The target was the transcription elongation factor TFIIS/CRSP70 N-terminal sub-type domain-containing protein from Brassica.

Target sequence: MKSWGFYHSSNPKPPERINKRRKNKMKDLIDAAIKSTRSPSGVDRCVDLLIRLKSLSLSVKDILYFSKSIFKLETLRRHRNPKIREVSQSLFTSLLKTLYSQ

Starting nanobody, numbered sequentially along its chain: QVQLQESGGGLVQAGGSLRLSCAASEHTGSTVNVGWFRQAPGKEREFVAAIILFFGVPYYADSVKGRFTISRDNAKRTQYLQMSSLKPEDTAVYYCAADTPSGLSDSFDDADYWGQGTQVTVSS

In silico complex, binder last:
Amino acid sequence: MKSWGFYHSSNPKPPERINKRRKNKMKDLIDAAIKSTRSPSGVDRCVDLLIRLKSLSLSVKDILYFSKSIFKLETLRRHRNPKIREVSQSLFTSLLKTLYSQ
Amino acid sequence: QVQLQESGGGLVQAGGSLRLSCAASEHTGSTVNVGWFRQAPGKEREFVAAIILFFGVPYYADSVKGRFTISRDNAKRTQYLQMSSLKPEDTAVYYCAADTPSGLSDSFDDADYWGQGTQVTVSS
């Protein structure tokens, strides 16, 4: 069953709304990085967005919950542009290090 | 249309064990994550365990670490939750969940596919 966007507070704290903003921000960052690869003029922007994503120091919980969006970035590790390839591989090395440091 | 089907729930004494199974009703192609959630009466659904499949790494909620083990048989498209040292507070309806690359969900806590749930009741 699909939840409606309707919100009403039956608790002192509405944590679902805050969580949705944080989830949307992460998804937006990843989607923007992917979208920027669609033109040659987007290379520097893609690199900046991937560096920003790496700088967030994602937890294992973040990797799990956003893994579907992160999975979209996996193809960038084989991108024809060497700057995008290098930053993407650096990002995924960092993710793997986090997963195996648990 | 893919459906996830749980089995293996039931009534067990505290300290006991149960093994839950979750099978996909038909071929789904690749999966990104598989996992388990639970919901006790009057409480919100909570995360229990998952496998991040493209990394193959299991991850557990703190409340179940060391007691529960998640596993998957990819050939059978079946995931398992081995529950040991069960406590009355583990009493809940357990749901399996899965994400696919083509699915519409944005995060695993609202996964693409959910089972109907199986009741686990742990008696004192």

All structures and binding changes described here came from computation, and none was observed experimentally.

In this model, changing the binder's leucine 104 and aspartate 112 to tyrosine appeared to leave it worse at binding than the starting design, which remained the reference. In CDR3, Asp112 had formed a salt bridge with the target's Lys68, whereas the uncharged tyrosine only grazed target Asn11. Position 104 stayed marginal. The binder moved and lost hydrogen bonds from its Gly103 and Ser105 to Lys68, so a looser hold on that lysine may have been the cost.

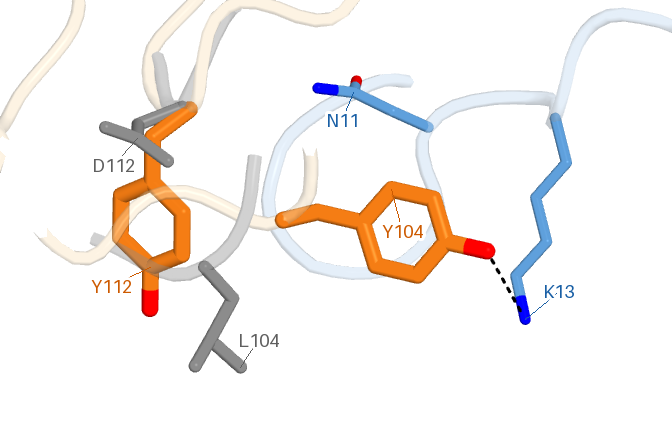
Tyrosines introduced at 104 and 112, with target Asn11 and Lys13 and the old binder overlaid on the new pose; old side chains are gray, new ones orange and target residues blue. Only one of the repeated predictions is pictured each time, with dashes for its possible hydrogen bonds; the text goes by what most predictions agree on, which may be fewer bonds.

The mutant combining phenylalanine 54 to glycine with tyrosine 59 to glutamate received a computed verdict of severely impaired. In CDR2, Phe54 had rested against the target's Phe71 and Phe92, and Tyr59 against its Val60, Lys61 and Leu64. No reliable complex emerged, plausibly because both rings had covered largely nonpolar surface.

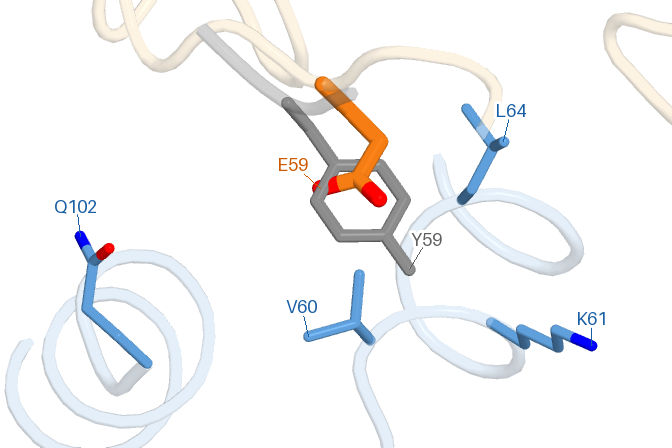
Tyrosine 59 to glutamate, with target Val60, Lys61, Leu64 and Gln102.

Predicted binding by the phenylalanine 55 to leucine mutant trailed that of the reference. This CDR2 residue touched the target's Phe92, Leu96 and Leu99 both before and after, and the binder's Ile52 gained contact with Leu99. These contacts did not explain the decline.

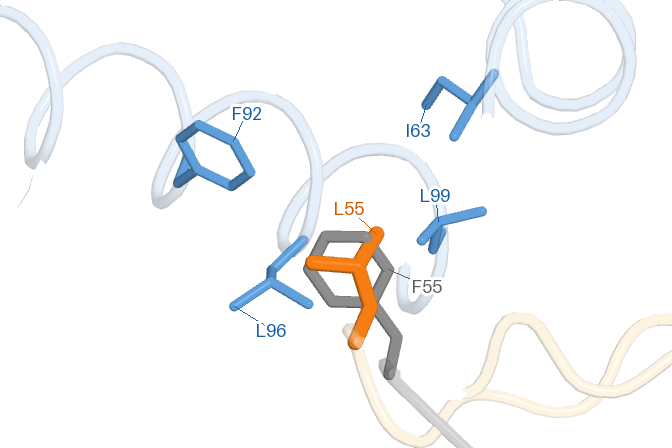
Phenylalanine 55 to leucine, with target Ile63, Phe92, Leu96 and Leu99.

For tyrosine 59 to glycine, glycine 103 to methionine and leucine 104 to phenylalanine together, expected binding was far weaker than the reference's. The mutant could not be placed with confidence. It had given up the ring beside target Leu64 and added bulk where the CDR3 backbone bonded to target Lys68, and either could have mattered.

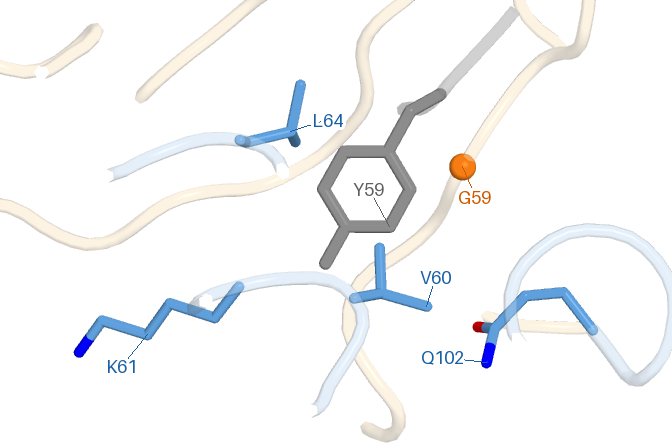
Tyrosine 59 to glycine, with target Val60, Lys61, Leu64 and Gln102.

With alanine 50 to tryptophan, tyrosine 59 to arginine and leucine 104 to glutamine, the modelled association seemed to deteriorate. Despite its size, Trp50 in CDR2 made less contact with target Leu64 than alanine had. Arg59 kept target Val60 and Leu64 but not Lys61, and Gln104 stayed peripheral. The binder resettled and its framework Phe47 left Leu64, suggesting that the added bulk had disturbed the fit.

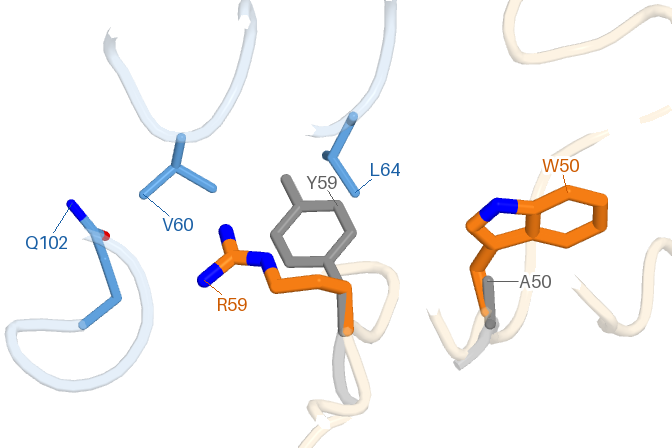
Tyrosine 59 to arginine and alanine 50 to tryptophan, with target Val60, Leu64 and Gln102 and the old binder overlaid on the new pose.

Against the reference, the mutant with isoleucine 52 to valine, glycine 103 to proline and serine 105 to alanine lost on predicted affinity. Val52 still met target Leu64, but the pose changed and positions 103 and 105 no longer hydrogen bonded to target Lys68. Proline restricts the backbone and alanine lacks serine's hydroxyl, which may account for those losses.

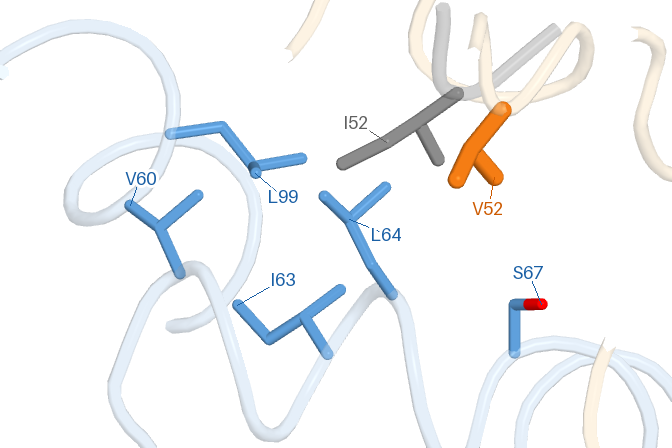
Isoleucine 52 to valine, with target Val60, Ile63, Leu64, Ser67 and Leu99.

In the model, aspartate 106 to glutamate, serine 107 to glycine and aspartate 112 to threonine appeared to leave the binder better at binding. Asp106 had merely leaned on target Lys27. The longer glutamate formed a salt bridge with it, hydrogen bonded to target Ser69 and lay against Tyr65 and Phe66. Flexible Gly107 bonded through its backbone to the target's Tyr65 backbone and to Lys68. Thr112 had no lasting partner and several older hydrogen bonds to Lys68 vanished, but the binder's Asp99 took over the salt bridge. All three replacements, none tested alone, entered the reference.

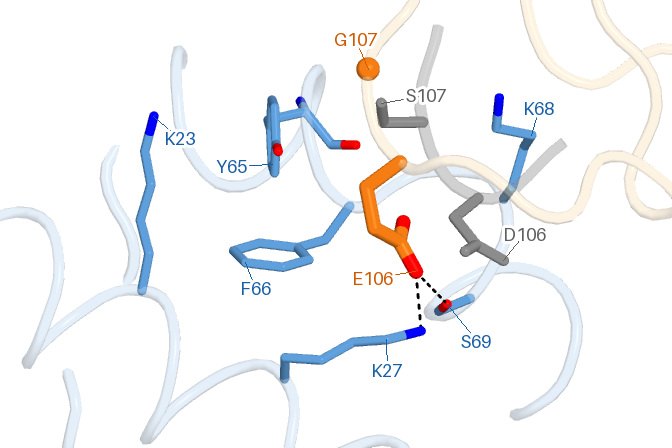
Aspartate 106 to glutamate and serine 107 to glycine, with target Lys27, Tyr65, Phe66, Lys68 and Ser69.

For valine 57 to tyrosine, the computed verdict was an improved binder. Valine at this CDR2 position had touched the target's Leu99 and Tyr100, and tyrosine also reached Leu64, probably covering the hydrophobic surface more fully. As the binder adjusted, its Pro101 gained a backbone hydrogen bond to target Lys72, while its Phe47 left Leu64. Tyr57 was carried forward.

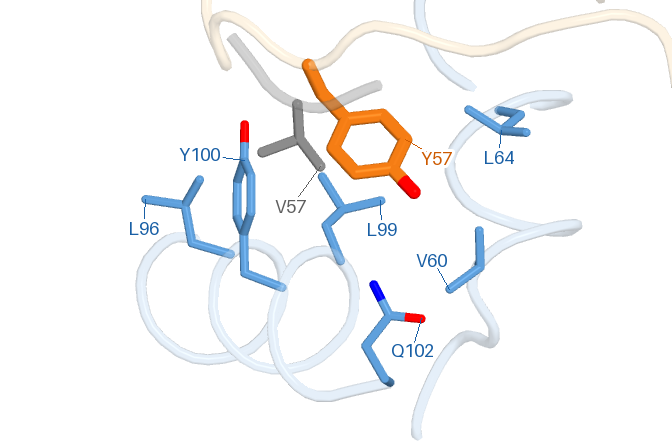
Valine 57 to tyrosine, with target Leu64, Leu96, Leu99 and Tyr100.

Predicted binding by the mutant with phenylalanine 55 to leucine and serine 105 to aspartate surpassed that of the reference. Leu55 kept the target's Phe92, Leu96 and Leu99 but gave up Ile63 and Leu95, while the binder's Phe54 gained target Glu74. Asp105 retained the backbone bond to target Lys68, and its charge may have suited the nearby lysines. Since Leu55 alone had hurt the starting design, either the aspartate or the altered surroundings presumably made the difference. Both replacements joined the reference.

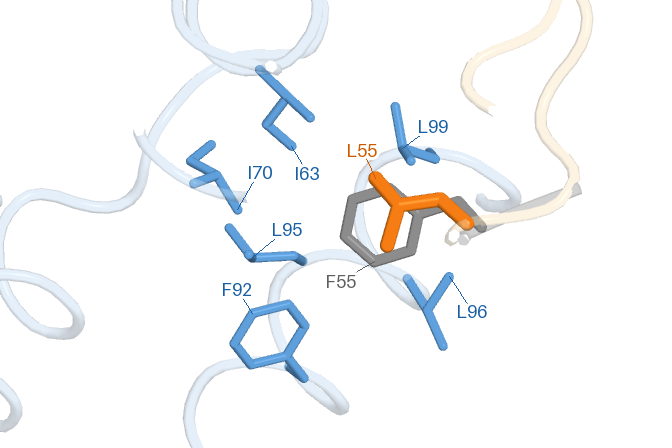
Phenylalanine 55 to leucine, with target Ile63, Phe92, Leu95, Leu96 and Leu99.

For proline 58 to threonine, expected binding was on par with the reference's. This CDR2 proline had only brushed target Tyr100, and threonine found no steady partner, so little seemed at stake. A change of pose cost the binder's Gly107 its backbone bond with target Tyr65, without evident penalty. Proline stayed.

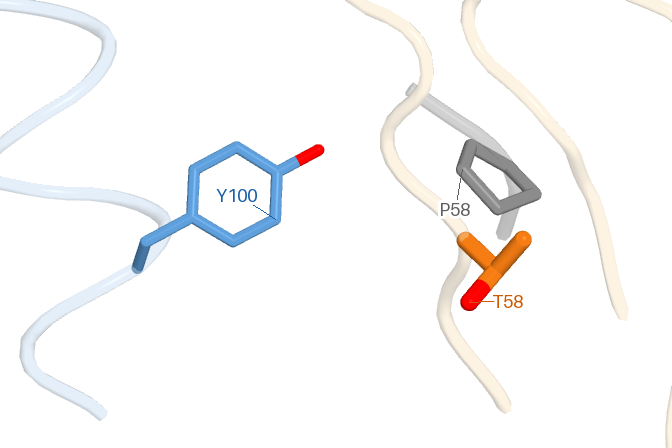
Proline 58 to threonine, with target Tyr100.

With aspartate 110 to glutamate, the modelled association seemed to hold. A faint CDR3 contact with target Lys68 disappeared. The binder's Asp105 picked up target Lys27 and Phe66, while its Glu106 let go of Phe66 and Ser69, changes that may have cancelled out. The replacement was not kept.

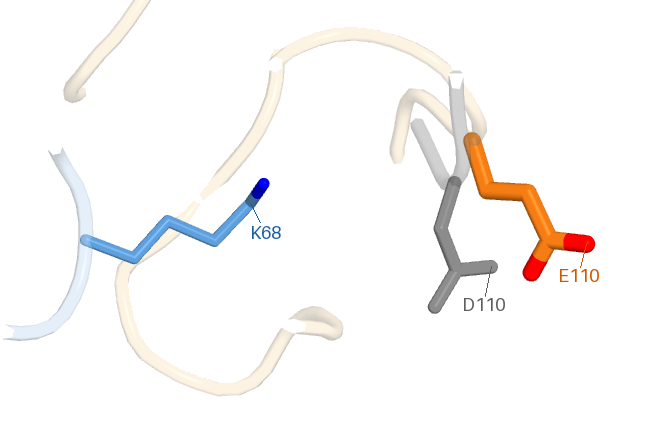
Aspartate 110 to glutamate, with target Lys68.

Against the reference, serine 30 to isoleucine tied on predicted affinity. The larger, nonpolar CDR1 side chain made fuller contact with target Phe71, but the binder's Leu55 and Pro101 lost target Leu99 and Lys72, respectively, perhaps offsetting the gain. Serine stayed.

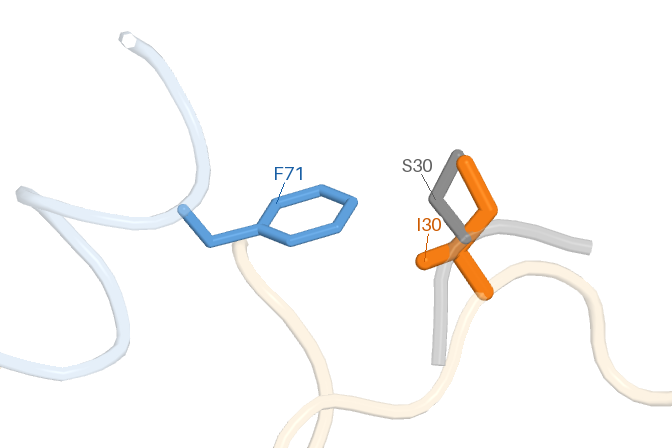
Serine 30 to isoleucine, with target Phe71.

In the model, valine 32 to tryptophan with leucine 55 to phenylalanine appeared to leave the binder much worse at binding. No dependable pose was found. Val32 in CDR1 had nestled against the target's Ser67, Lys68 and Phe71. Because earlier references had accommodated Phe55, crowding by tryptophan was the likelier cause.

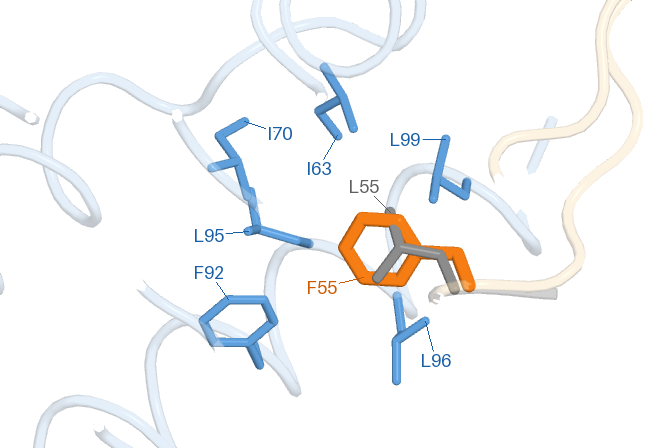
Leucine 55 to phenylalanine, with target Ile63, Phe92, Leu96 and Leu99.

For tyrosine 59 to phenylalanine, the computed verdict was a severely impaired binder. The ring still met target Leu64, but the binder moved and its Pro101 lost target Lys72. Only a hydroxyl had been removed, which implied that it mattered, although the contacts did not reveal why.

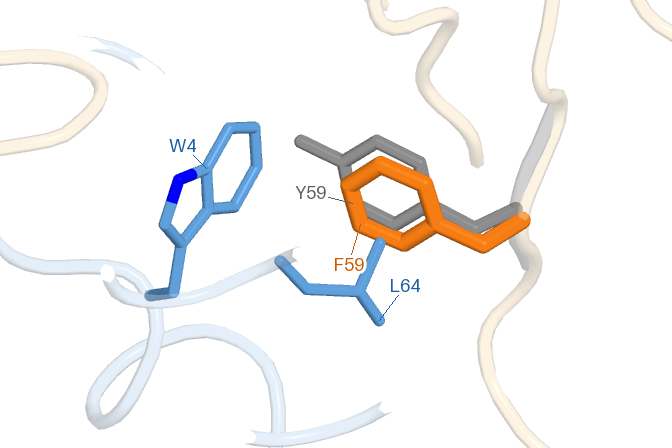
Tyrosine 59 to phenylalanine, with target Trp4 and Leu64 and the old binder overlaid on the new pose.

Predicted binding by the mutant with phenylalanine 54 to glutamine, tyrosine 59 to lysine and glutamate 106 to glutamine fell far behind the reference's. In a changed pose, Gln54 kept target Phe71 but lost Ile70, Glu74 and Phe92, and Lys59 traded target Leu64 for Tyr100. Neutral Gln106 lost the salt bridge to target Lys27, making only a backbone bond with Tyr65. Nonpolar and charged contacts were lost together, so their shares could not be separated.

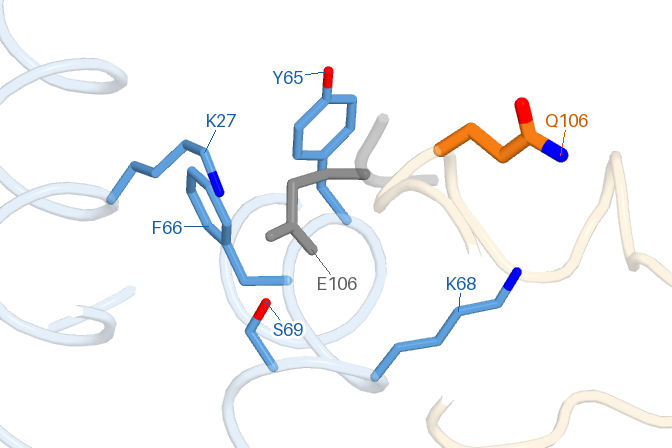
Glutamate 106 to glutamine, with target Lys27, Tyr65, Phe66, Lys68 and Ser69.

For valine 32 to phenylalanine with aspartate 110 to glutamate, expected binding was much weaker than the reference's. Phe32 kept valine's partners, but the binder was displaced: its Asn33 lost a hydrogen bond to target Ser67, and its Leu55 left target Phe92 and Leu96. Glu110, again without a steady contact, had been harmless alone, which pointed to excess bulk at 32.

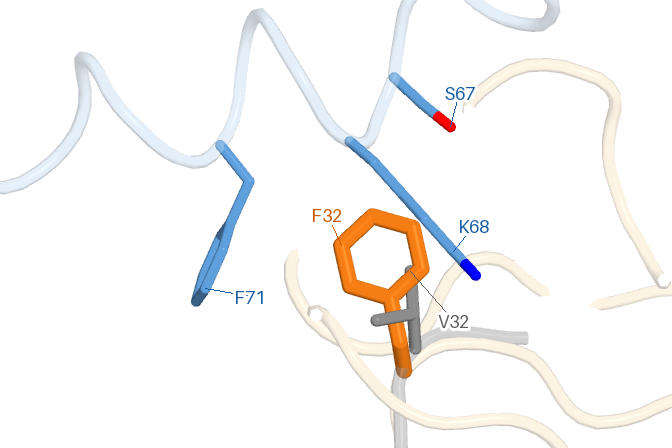
Valine 32 to phenylalanine, with target Ser67, Lys68 and Phe71 and the old binder overlaid on the new pose.

With leucine 55 to methionine, tyrosine 57 to arginine and serine 102 to arginine, the modelled association seemed to deteriorate sharply. Met55 exchanged target Phe92 for Leu95. Arg57 held target Tyr100 but abandoned Leu64 and Leu99, and the repositioned binder's Val32 left target Ser67 and Lys68. Arg102 in CDR3 remained marginal. Positive charge probably suited neither the hydrophobic patch nor the neighbourhood of Lys68.

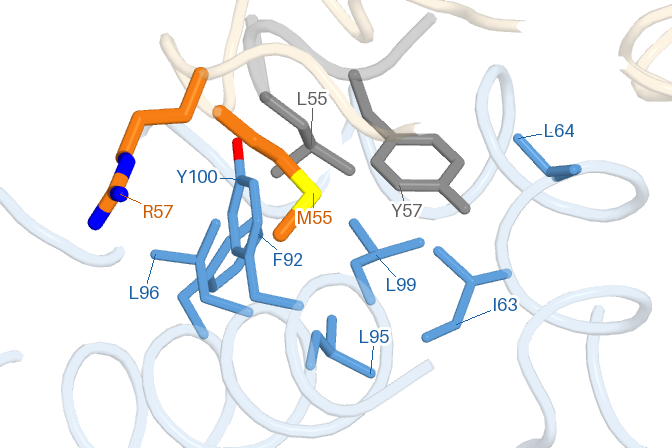
Leucine 55 to methionine and tyrosine 57 to arginine, with target Leu64, Phe92, Leu95, Leu99 and Tyr100.

Against the reference, the mutant with aspartate 99 to tyrosine, proline 101 to leucine and aspartate 105 to glycine lost heavily on predicted affinity. Tyr99 scarcely reached target Lys68, which aspartate had lain against. Leu101 kept target Phe71 and Lys72, and Gly105 kept its backbone bond to Lys68, but the pose changed and the binder's Gly107 lost its own. Removing two negative charges and a stiffening proline may have unsettled CDR3.

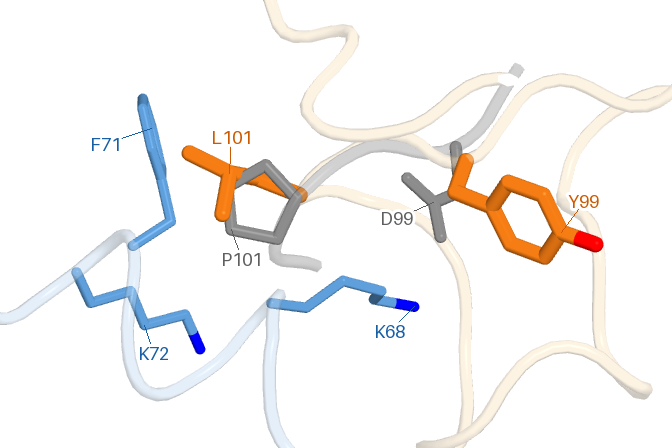
Proline 101 to leucine and aspartate 99 to tyrosine, with target Lys68, Phe71 and Lys72.

The best design overall carried Leu55, Tyr57, Asp105, Glu106, Gly107 and Thr112. It was predicted to bind far better than the starting nanobody, with a confidently modelled interface.

Its sequence: QVQLQESGGGLVQAGGSLRLSCAASEHTGSTVNVGWFRQAPGKEREFVAAIILFLGYPYYADSVKGRFTISRDNAKRTQYLQMSSLKPEDTAVYYCAADTPSGLDEGFDDATYWGQGTQVTVSS

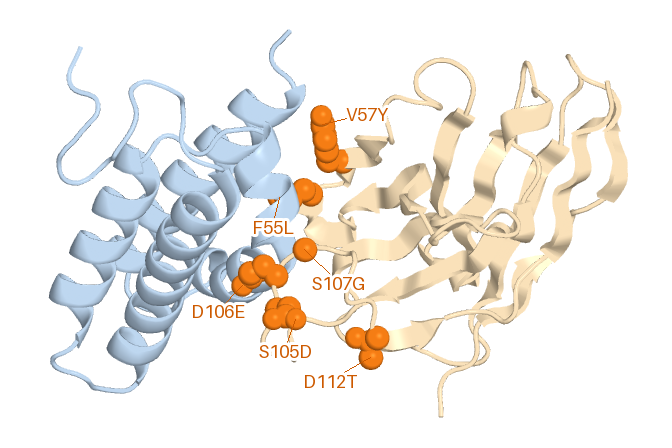
The whole final complex, with the target pale blue, the binder pale orange and side chains differing from the start as orange spheres.

The predictions favored a binder that covered the target's helical hydrophobic surface with CDR2: Phe54 against target Phe71 and Phe92, Leu55 against Phe92, Leu96 and Leu99, Tyr57 across Leu64, Leu99 and Tyr100, and Ile52 and Tyr59 against Leu64. Tyrosine was supported by single replacements at both 57 and 59, whereas the merit of leucine at 55 depended on context. In CDR1, they favored a compact valine at 32, with Asn33 hydrogen bonding to target Ser67.

In CDR3, they favored acidic side chains and an accessible backbone: Glu106 paired with target Lys27, Asp99 and Asp105 near Lys68, Gly107 bonded to Tyr65 and Lys68, and Pro101 against Phe71 and Lys72. This evidence came from grouped replacements and was less certain for any one position. Binder positions 30, 58 and 110 tolerated the changes tried without gain. The predictions argued against large rings at 32, glycine or polar substitutes for the CDR2 aromatics, loss of the Tyr59 hydroxyl, and removal of the acids at 99, 105 and 106.